# Minibinder variants against UPF0102 protein DBX63_05305

The target was the UPF0102 protein DBX63_05305 from Clostridia. Its site combined a helical surface, neighbouring strands and loops, and the C-terminal tail.

Target sequence: MNRRELGALGEALALRYMQERGFVLLAKNYRALRCEIDLVLRDGKTIVFAEVKTRAASSAYGLGREAVTAAKQRNIAKAAAAYLAAYSLYDACVRFDVLEVDAANNSVTHIPGAFTL

Starting 64-residue binder: QNPPIPFLSLVLRLYPTKTKEARRLIEEAKRKGGITREEIYSEVARVLGMDPERFKSVVDALLA

The predicted pose of the binder on its target:
């Protein structure tokens, strides 16, 4: 499975995981300001901007698990603000989540509020 | 785990230069009250590049 196929599988697993828990999908792979947000979801009045990180079994050992870098966090936050403005969601609250997908085990670890500015 | 934050809070954190001016205007509005407060809120929305009516609604909710 190539990287594009692995990423697509990971996003599908992450989305299913979140939908089973009552989150409503608003957008996939939303692009704004040269940044991409993997999943945009709604949980009541909260708009959740989620980064999906997919691991294959071959990359599971010996690699440090990199946090979302500060630069990426800022870029995701800018794209999130653009999304909220474009859809006039001025009354919304915002949260940034990480979804870690273990593709070998079809498992998802949800890290709510993984980062903020 | 970081809690959800209001949209206005996200905007203020993203644009620190505009945020300093916006924070000053918000403090002035709190002191003055009334119609002057609304005029200051409109100017802050303009500085931040937001719709003035929606910005006022968000700020009123945050300050309530």
């Amino acid at each position: 499975m190539n990287r594009r196929e692995l990423g697509a599988l990971g996003e599908a697993l992450a989305l299913r995981y979140m939908q089973e828990r009552g989150f409503v999908l608003l957008a996939k792979n939303y692009r704004a300001l040269r940044c991409e947000i993997d999943l945009v979801l709604r949980d009541g009045k909260t708009i959740v901007f989620a980064e999906v990180k997919t691991r294959a079994a071959s990359s599971a050992y010996g690699l440090g698990r990199e946090a979302v870098t500060a630069a990426k966090q800022r870029n995701i936050a800018k794209a999130a603000a653009a999304y909220l403005a474009a859809y006039s969601l001025y009354d919304a609250c915002v949260r940034f989540d990480v979804l870690e997908v273990d593709a070998a085990n079809n498992s998802v670890t949800h890290i709510p509020g993984a980062f903020t500015l | 785990q970081n809690p959800p934050i209001p949209f206005l809070s996200l905007v203020l954190r993203l644009y620190p230069t505009k945020t300093k001016e916006a924070r000053r205007l918000i403090e002035e509005a709190k002191r003055k009250g009334g119609i002057t407060r609304e005029e200051i809120y409109s100017e802050v929305a303009r500085v931040l590049g937001m719709d003035p009516e929606r910005f006022k609604s968000v700020v009123d909710a945050l300050l309530a």

Initially, the binder's N2 and I5 made backbone hydrogen bonds to target G113 and V94, while its first helix presented F7, L10, R13 and L14. Each variant was compared with the parent sequence, the best design up to that point. All structures and binding outcomes here were predicted, not measured.

## P to E at position 3

Predicted engagement of the target persisted essentially unchanged with P to E at position 3. Proline and glutamate alike only grazed target V94 from the binder's N-terminal loop, suggesting that little depended on this side chain. The change was not kept.

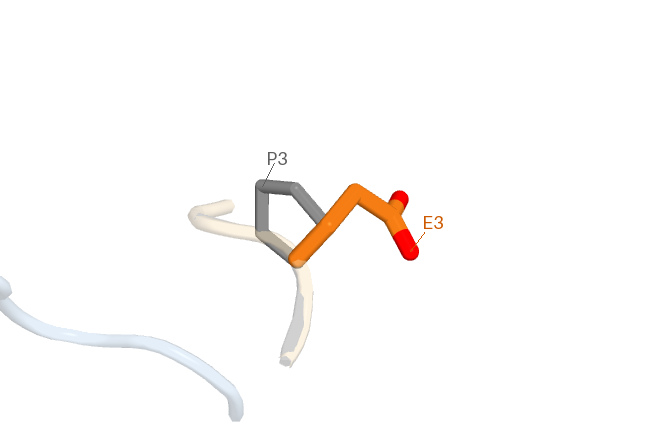
P to E at position 3, old side chain gray and new orange; target residues, blue in close-ups, are too distant to appear. These views use one predicted model apiece and draw its polar contacts as dashes; the text counts only contacts that most of the models share.

## Q to E at position 1, N to D at 2, F to Y at 7, R to L at 13

The way I see it, this set was a large loss for predicted binding. In the parent, Q1 and N2 lay along target P112, G113 and T116, F7 sat among A81, L84, A85 and Y90, and R13 hydrogen-bonded to the L117 backbone. The variant could not be placed reliably and was dropped. Leucine cannot donate a side-chain hydrogen bond, but no single change could be blamed.

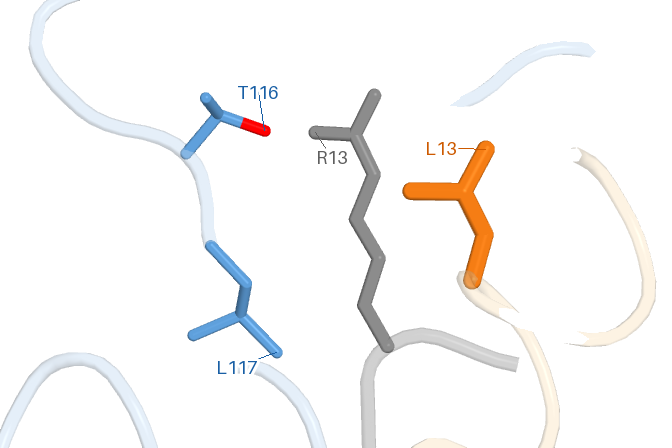
R to L at position 13, overlaid on the parent's pose, with target T116 and L117.

## P to E at position 3, K to E at 20, K to R at 30, F to R at 55

The verdict on this combination was improved predicted binding. Position 3 still grazed target V94, and the other three, all helical, had no stable target contact before or after. Elsewhere, binder L10 gained target A80, and binder A29 and K32 reached Y90, while F7 lost A81 and A85. The benefit may have been indirect. All four changes were carried forward.

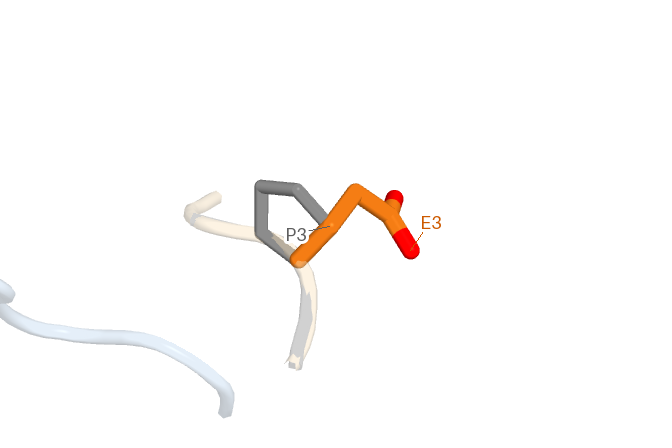
P to E at position 3, with no target residue near enough to draw.

## F to E at position 7

Modelled engagement waned sharply with F to E at position 7. The ring had rested against target L84 and Y90, with a backbone hydrogen bond to A92, whereas the variant had no dependable pose. Burying a charge in this hydrophobic patch was probably costly. F7 stayed.

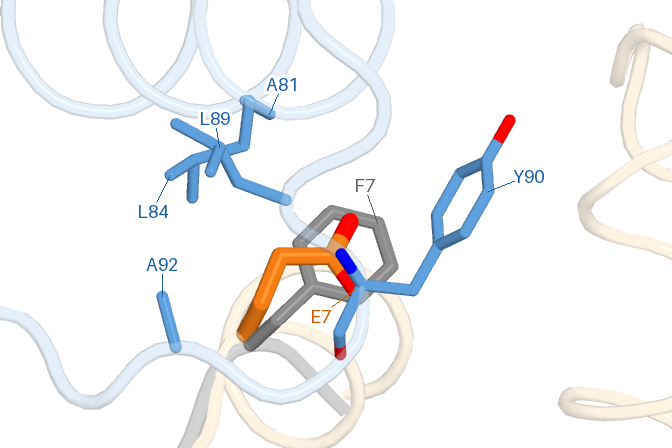
F to E at position 7, with target A81, L84, Y90 and A92.

## G to F at position 34

I read G to F at position 34 as a gain for predicted binding. The loop glycine had made no lasting contact, but phenylalanine lay against target Y90 and D91, plausibly covering more surface. Binder K32 also traded its Y90 contact for a hydrogen bond to target S88. The change was kept.

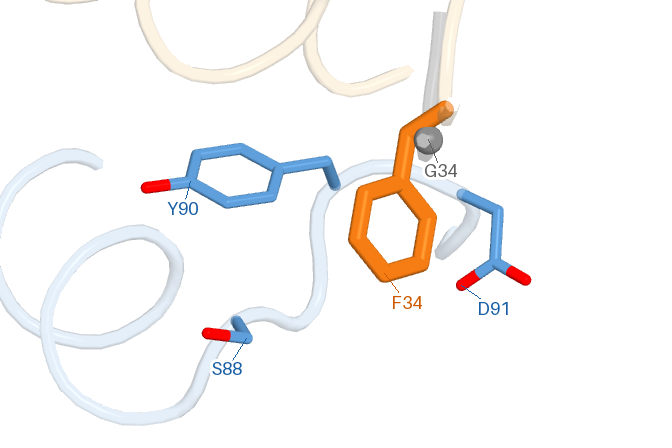
G to F at position 34, with target S88, Y90 and D91.

## R to Y at position 13

The verdict on R to Y at position 13 was greatly reduced predicted binding. Tyrosine still touched target L117 but lost the hydrogen bond to its backbone. The binder's N-terminal contacts also shifted, with I5 gaining target F96 and L117 and N2 losing its backbone pairing with G113. A flexible, positive side chain probably suited the target's chain end better. R13 stayed.

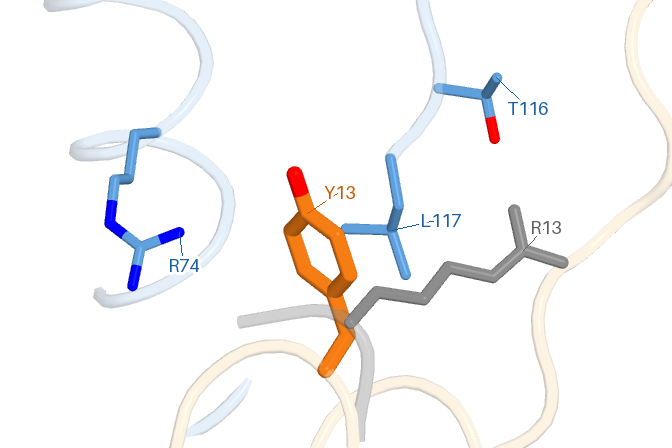
R to Y at position 13, with target R74, T116 and L117.

## F to L at position 7, R to H at 13, E to D at 28, F to E at 34

Predicted engagement by this variant fell steeply. Binder F7, E28 and F34 had all touched target Y90, and R13 had held L117. No reliable pose remained, perhaps because both regions were disturbed at once. The set was discarded.

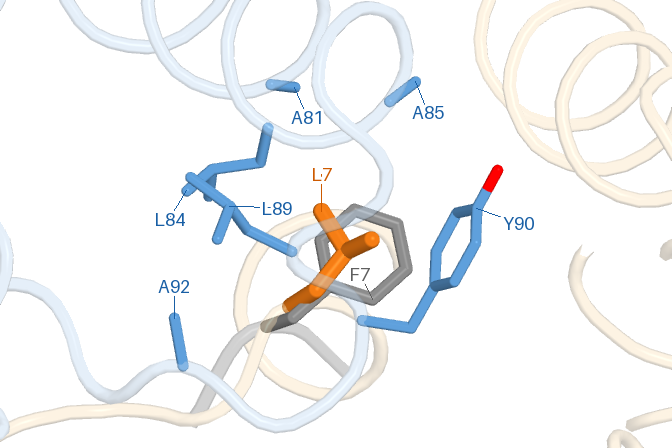
F to L at position 7, with target A81, L84, A85 and Y90.

## L to M at position 14

As I see it, L to M at position 14 was a loss for modelled binding. Leucine had contacted target A77, K78 and L117, and its backbone had hydrogen-bonded to R74. Methionine retained only K78 and added A81. The branched side chain seemingly fitted better between the target's helix and tail, and L14 stayed.

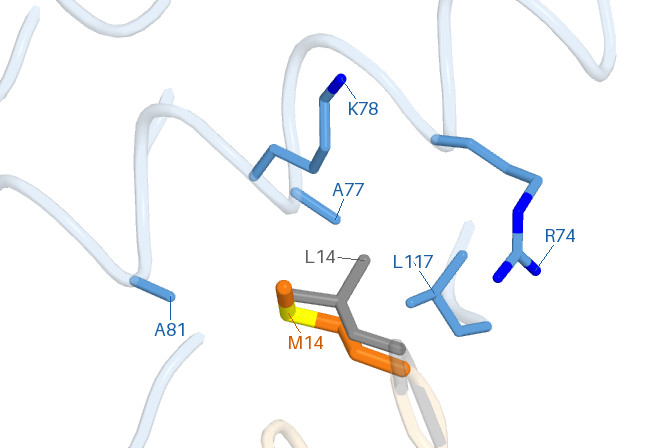
L to M at position 14, with target R74, A77, K78, A81 and L117.

## E to D at position 38

The verdict on E to D at position 38 was better predicted binding. Neither acidic residue, in the third helix, steadily touched the target. Binder L10 regained target A80 and K32 lost its bond to S88, which did not clearly explain the result. D38 joined the parent sequence.

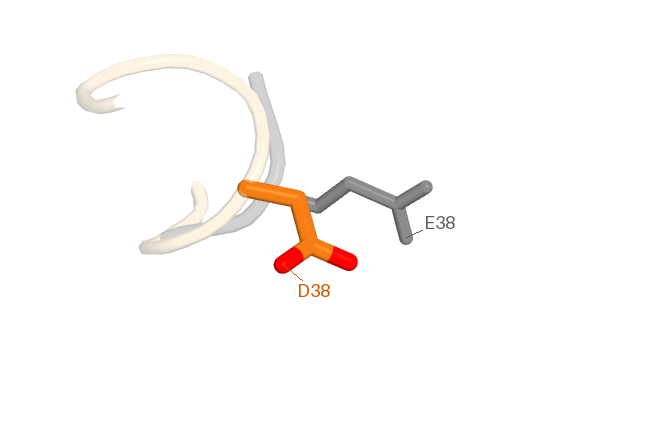
E to D at position 38, with no target residue in range.

## F to M at position 7

Computed engagement waned greatly with F to M at position 7. Methionine still touched target L84 and Y90 and even restored the backbone bond to A92, although binder L10 lost A80. A flexible chain probably filled the space less well than a broad, rigid ring. The change was rejected.

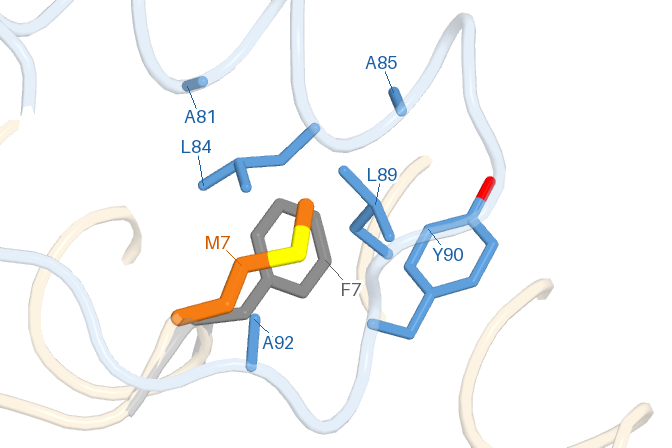
F to M at position 7, with target L84, Y90 and A92.

## F to L at position 7

To my eye, F to L at position 7 was a large loss for predicted binding. Leucine preserved the contacts with target L84 and Y90, while binder L10 again lost A80. Hydrophobicity alone seemed insufficient here, pointing to the ring's size or aromatic character. F7 was retained.

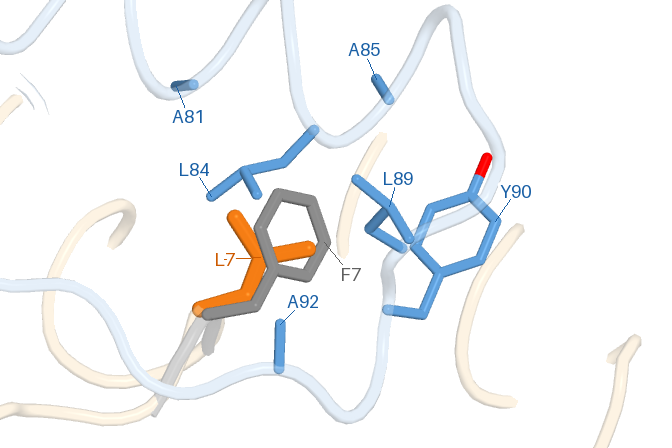
F to L at position 7, with target A81, L84, A85 and Y90.

## N to F at position 2, L to W at 25

The verdict on this pair was much weaker predicted binding. N2 had hydrogen-bonded to target G113, while L25, in the second helix, only brushed A81 and A85. The variant found no convincing placement and was dropped. Either the lost amide or crowding by the new rings could have been responsible.

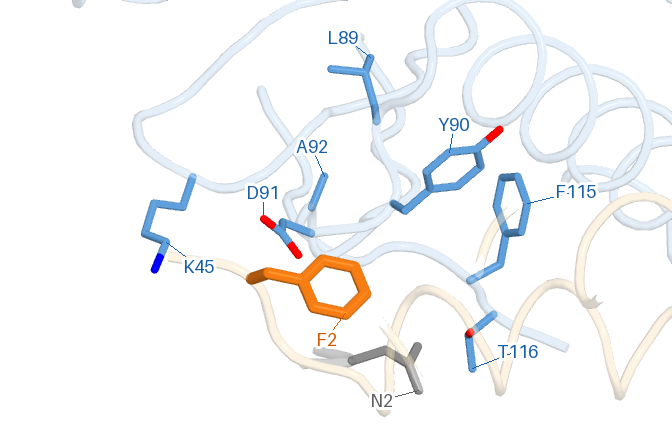
N to F at position 2, overlaid on the parent's pose, with target residues including Y90, F115 and T116.

## A to V at position 45

Expected engagement remained about the same with A to V at position 45. Neither side chain held a target contact from the third helix, and a new contact between binder L14 and target R74 brought no evident benefit. The parent sequence stood.

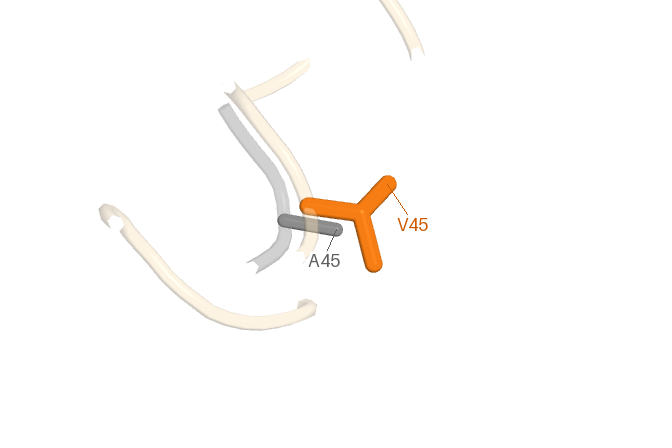
A to V at position 45, with no target residue close enough to show.

## Q to A at position 1, Y to E at 15

In my view, this pair was a heavy loss for predicted binding. Q1 had rested on target P112, which alanine only skimmed. The binder's loop residue Y15 had brushed target R74 and K78, and glutamate brushed only R74. These small differences did not readily explain so large a drop. Neither change was kept.

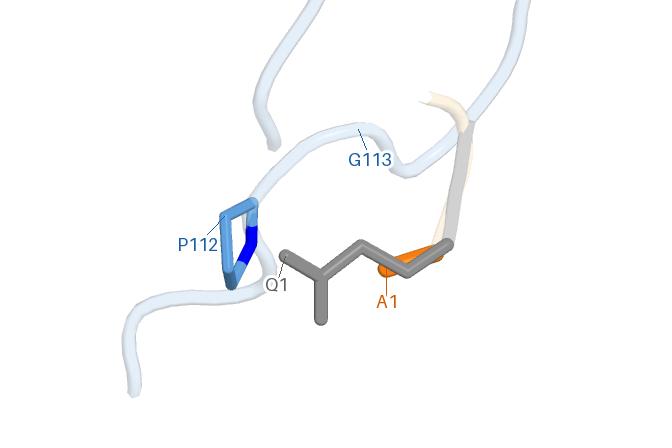
Q to A at position 1, with target P112 and G113.

## L to K at position 10, A to E at 29

The verdict on these changes was sharply reduced modelled binding. L10 had nestled among target A80, A81, V94 and F96, and A29, in the second helix, had touched Y90. No trustworthy pose emerged. Lysine in a nonpolar pocket was a likely cause, though it was not tested alone. Both changes were dropped.

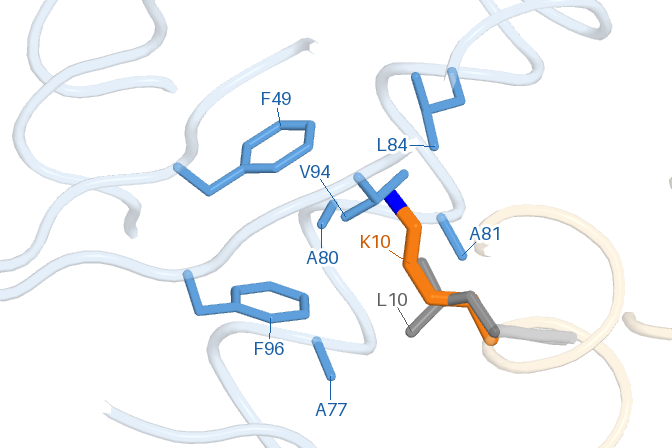
L to K at position 10, overlaid on the parent's pose, with target A80, A81, V94 and F96.

## I to T at position 35, Y to D at 41

Predicted engagement by this variant intensified. Neither loop position 35 nor third-helix position 41 steadily contacted the target, before or after. However, binder F7 recovered target A81 and A85, L10 exchanged A80 for L117, and binder E28 and A29 left Y90. The more polar pair may have altered how the binder sat. Both changes were carried forward.

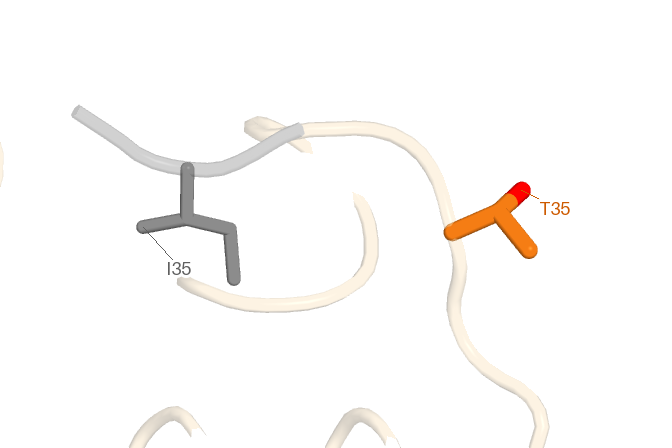
I to T at position 35, with the old binder overlaid on the new pose and no target residue nearby.

## Q to M at position 1, F to M at 7, K to M at 56, L to W at 63

The way I see it, this set was a major loss for predicted binding. Binder M1 added target R95 to its P112 contact, but M7 lost A81. In the fourth helix, positions 56 and 63 released target Y90 and A81, and R55 lost its salt bridge to D91. Methionine at 7 had already fared badly alone and probably contributed. The set was rejected.

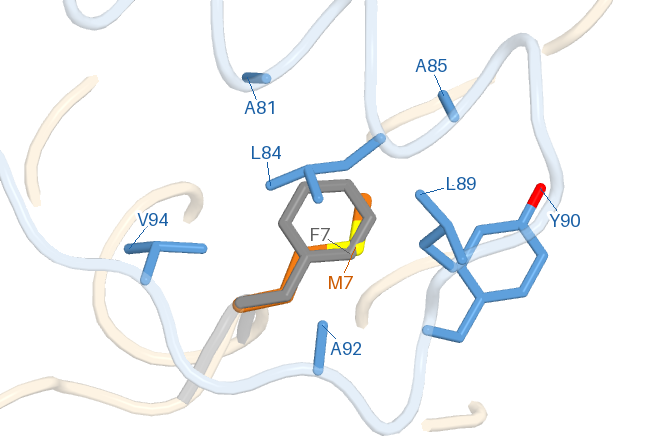
F to M at position 7, with target A81, L84, A85 and Y90.

## The resulting design

The best design carried P to E at position 3, K to E at 20, K to R at 30, G to F at 34, I to T at 35, E to D at 38, Y to D at 41 and F to R at 55. Its predicted binding was far better than the starting binder's, with a confidently modelled interface.

Final sequence: QNEPIPFLSLVLRLYPTKTEEARRLIEEARRKGFTTRDEIDSEVARVLGMDPERRKSVVDALLA

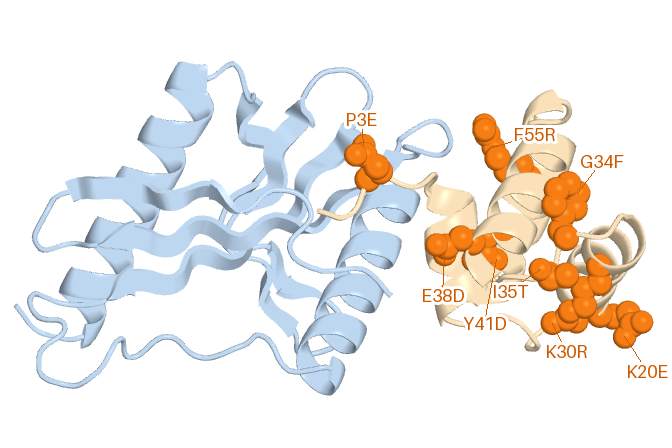
The final complex, target pale blue and binder pale orange, with side chains that differ from the start as orange spheres.

## What this target wanted

The predictions favored a hydrophobic face on the binder's first helix: phenylalanine at 7 against target L84 and Y90, leucine at 10 against A81 and F96, and leucine at 14 between A77 and L117. Around it, they favored hydrogen-bond donors, with arginine at 13 bonding to target L117 and asparagine at 2 to G113. Binder Q1 against target P112 and the backbone pairing of I5 with V94 also persisted.

In the final model, the fourth helix added a salt bridge from R55 to target D91, contacts from K56, V59 and D60 to Y90, and L63 against A81. Every accepted change lay outside the first helix, mostly without direct contact, and even F34 was no longer a steady contact by the end.

The predictions disfavored glutamate, methionine or leucine at binder position 7, tyrosine at 13 and methionine at 14. Charge at 10, bulk at 2 and a shortened side chain at 1 also looked risky, though each was tried only alongside other changes.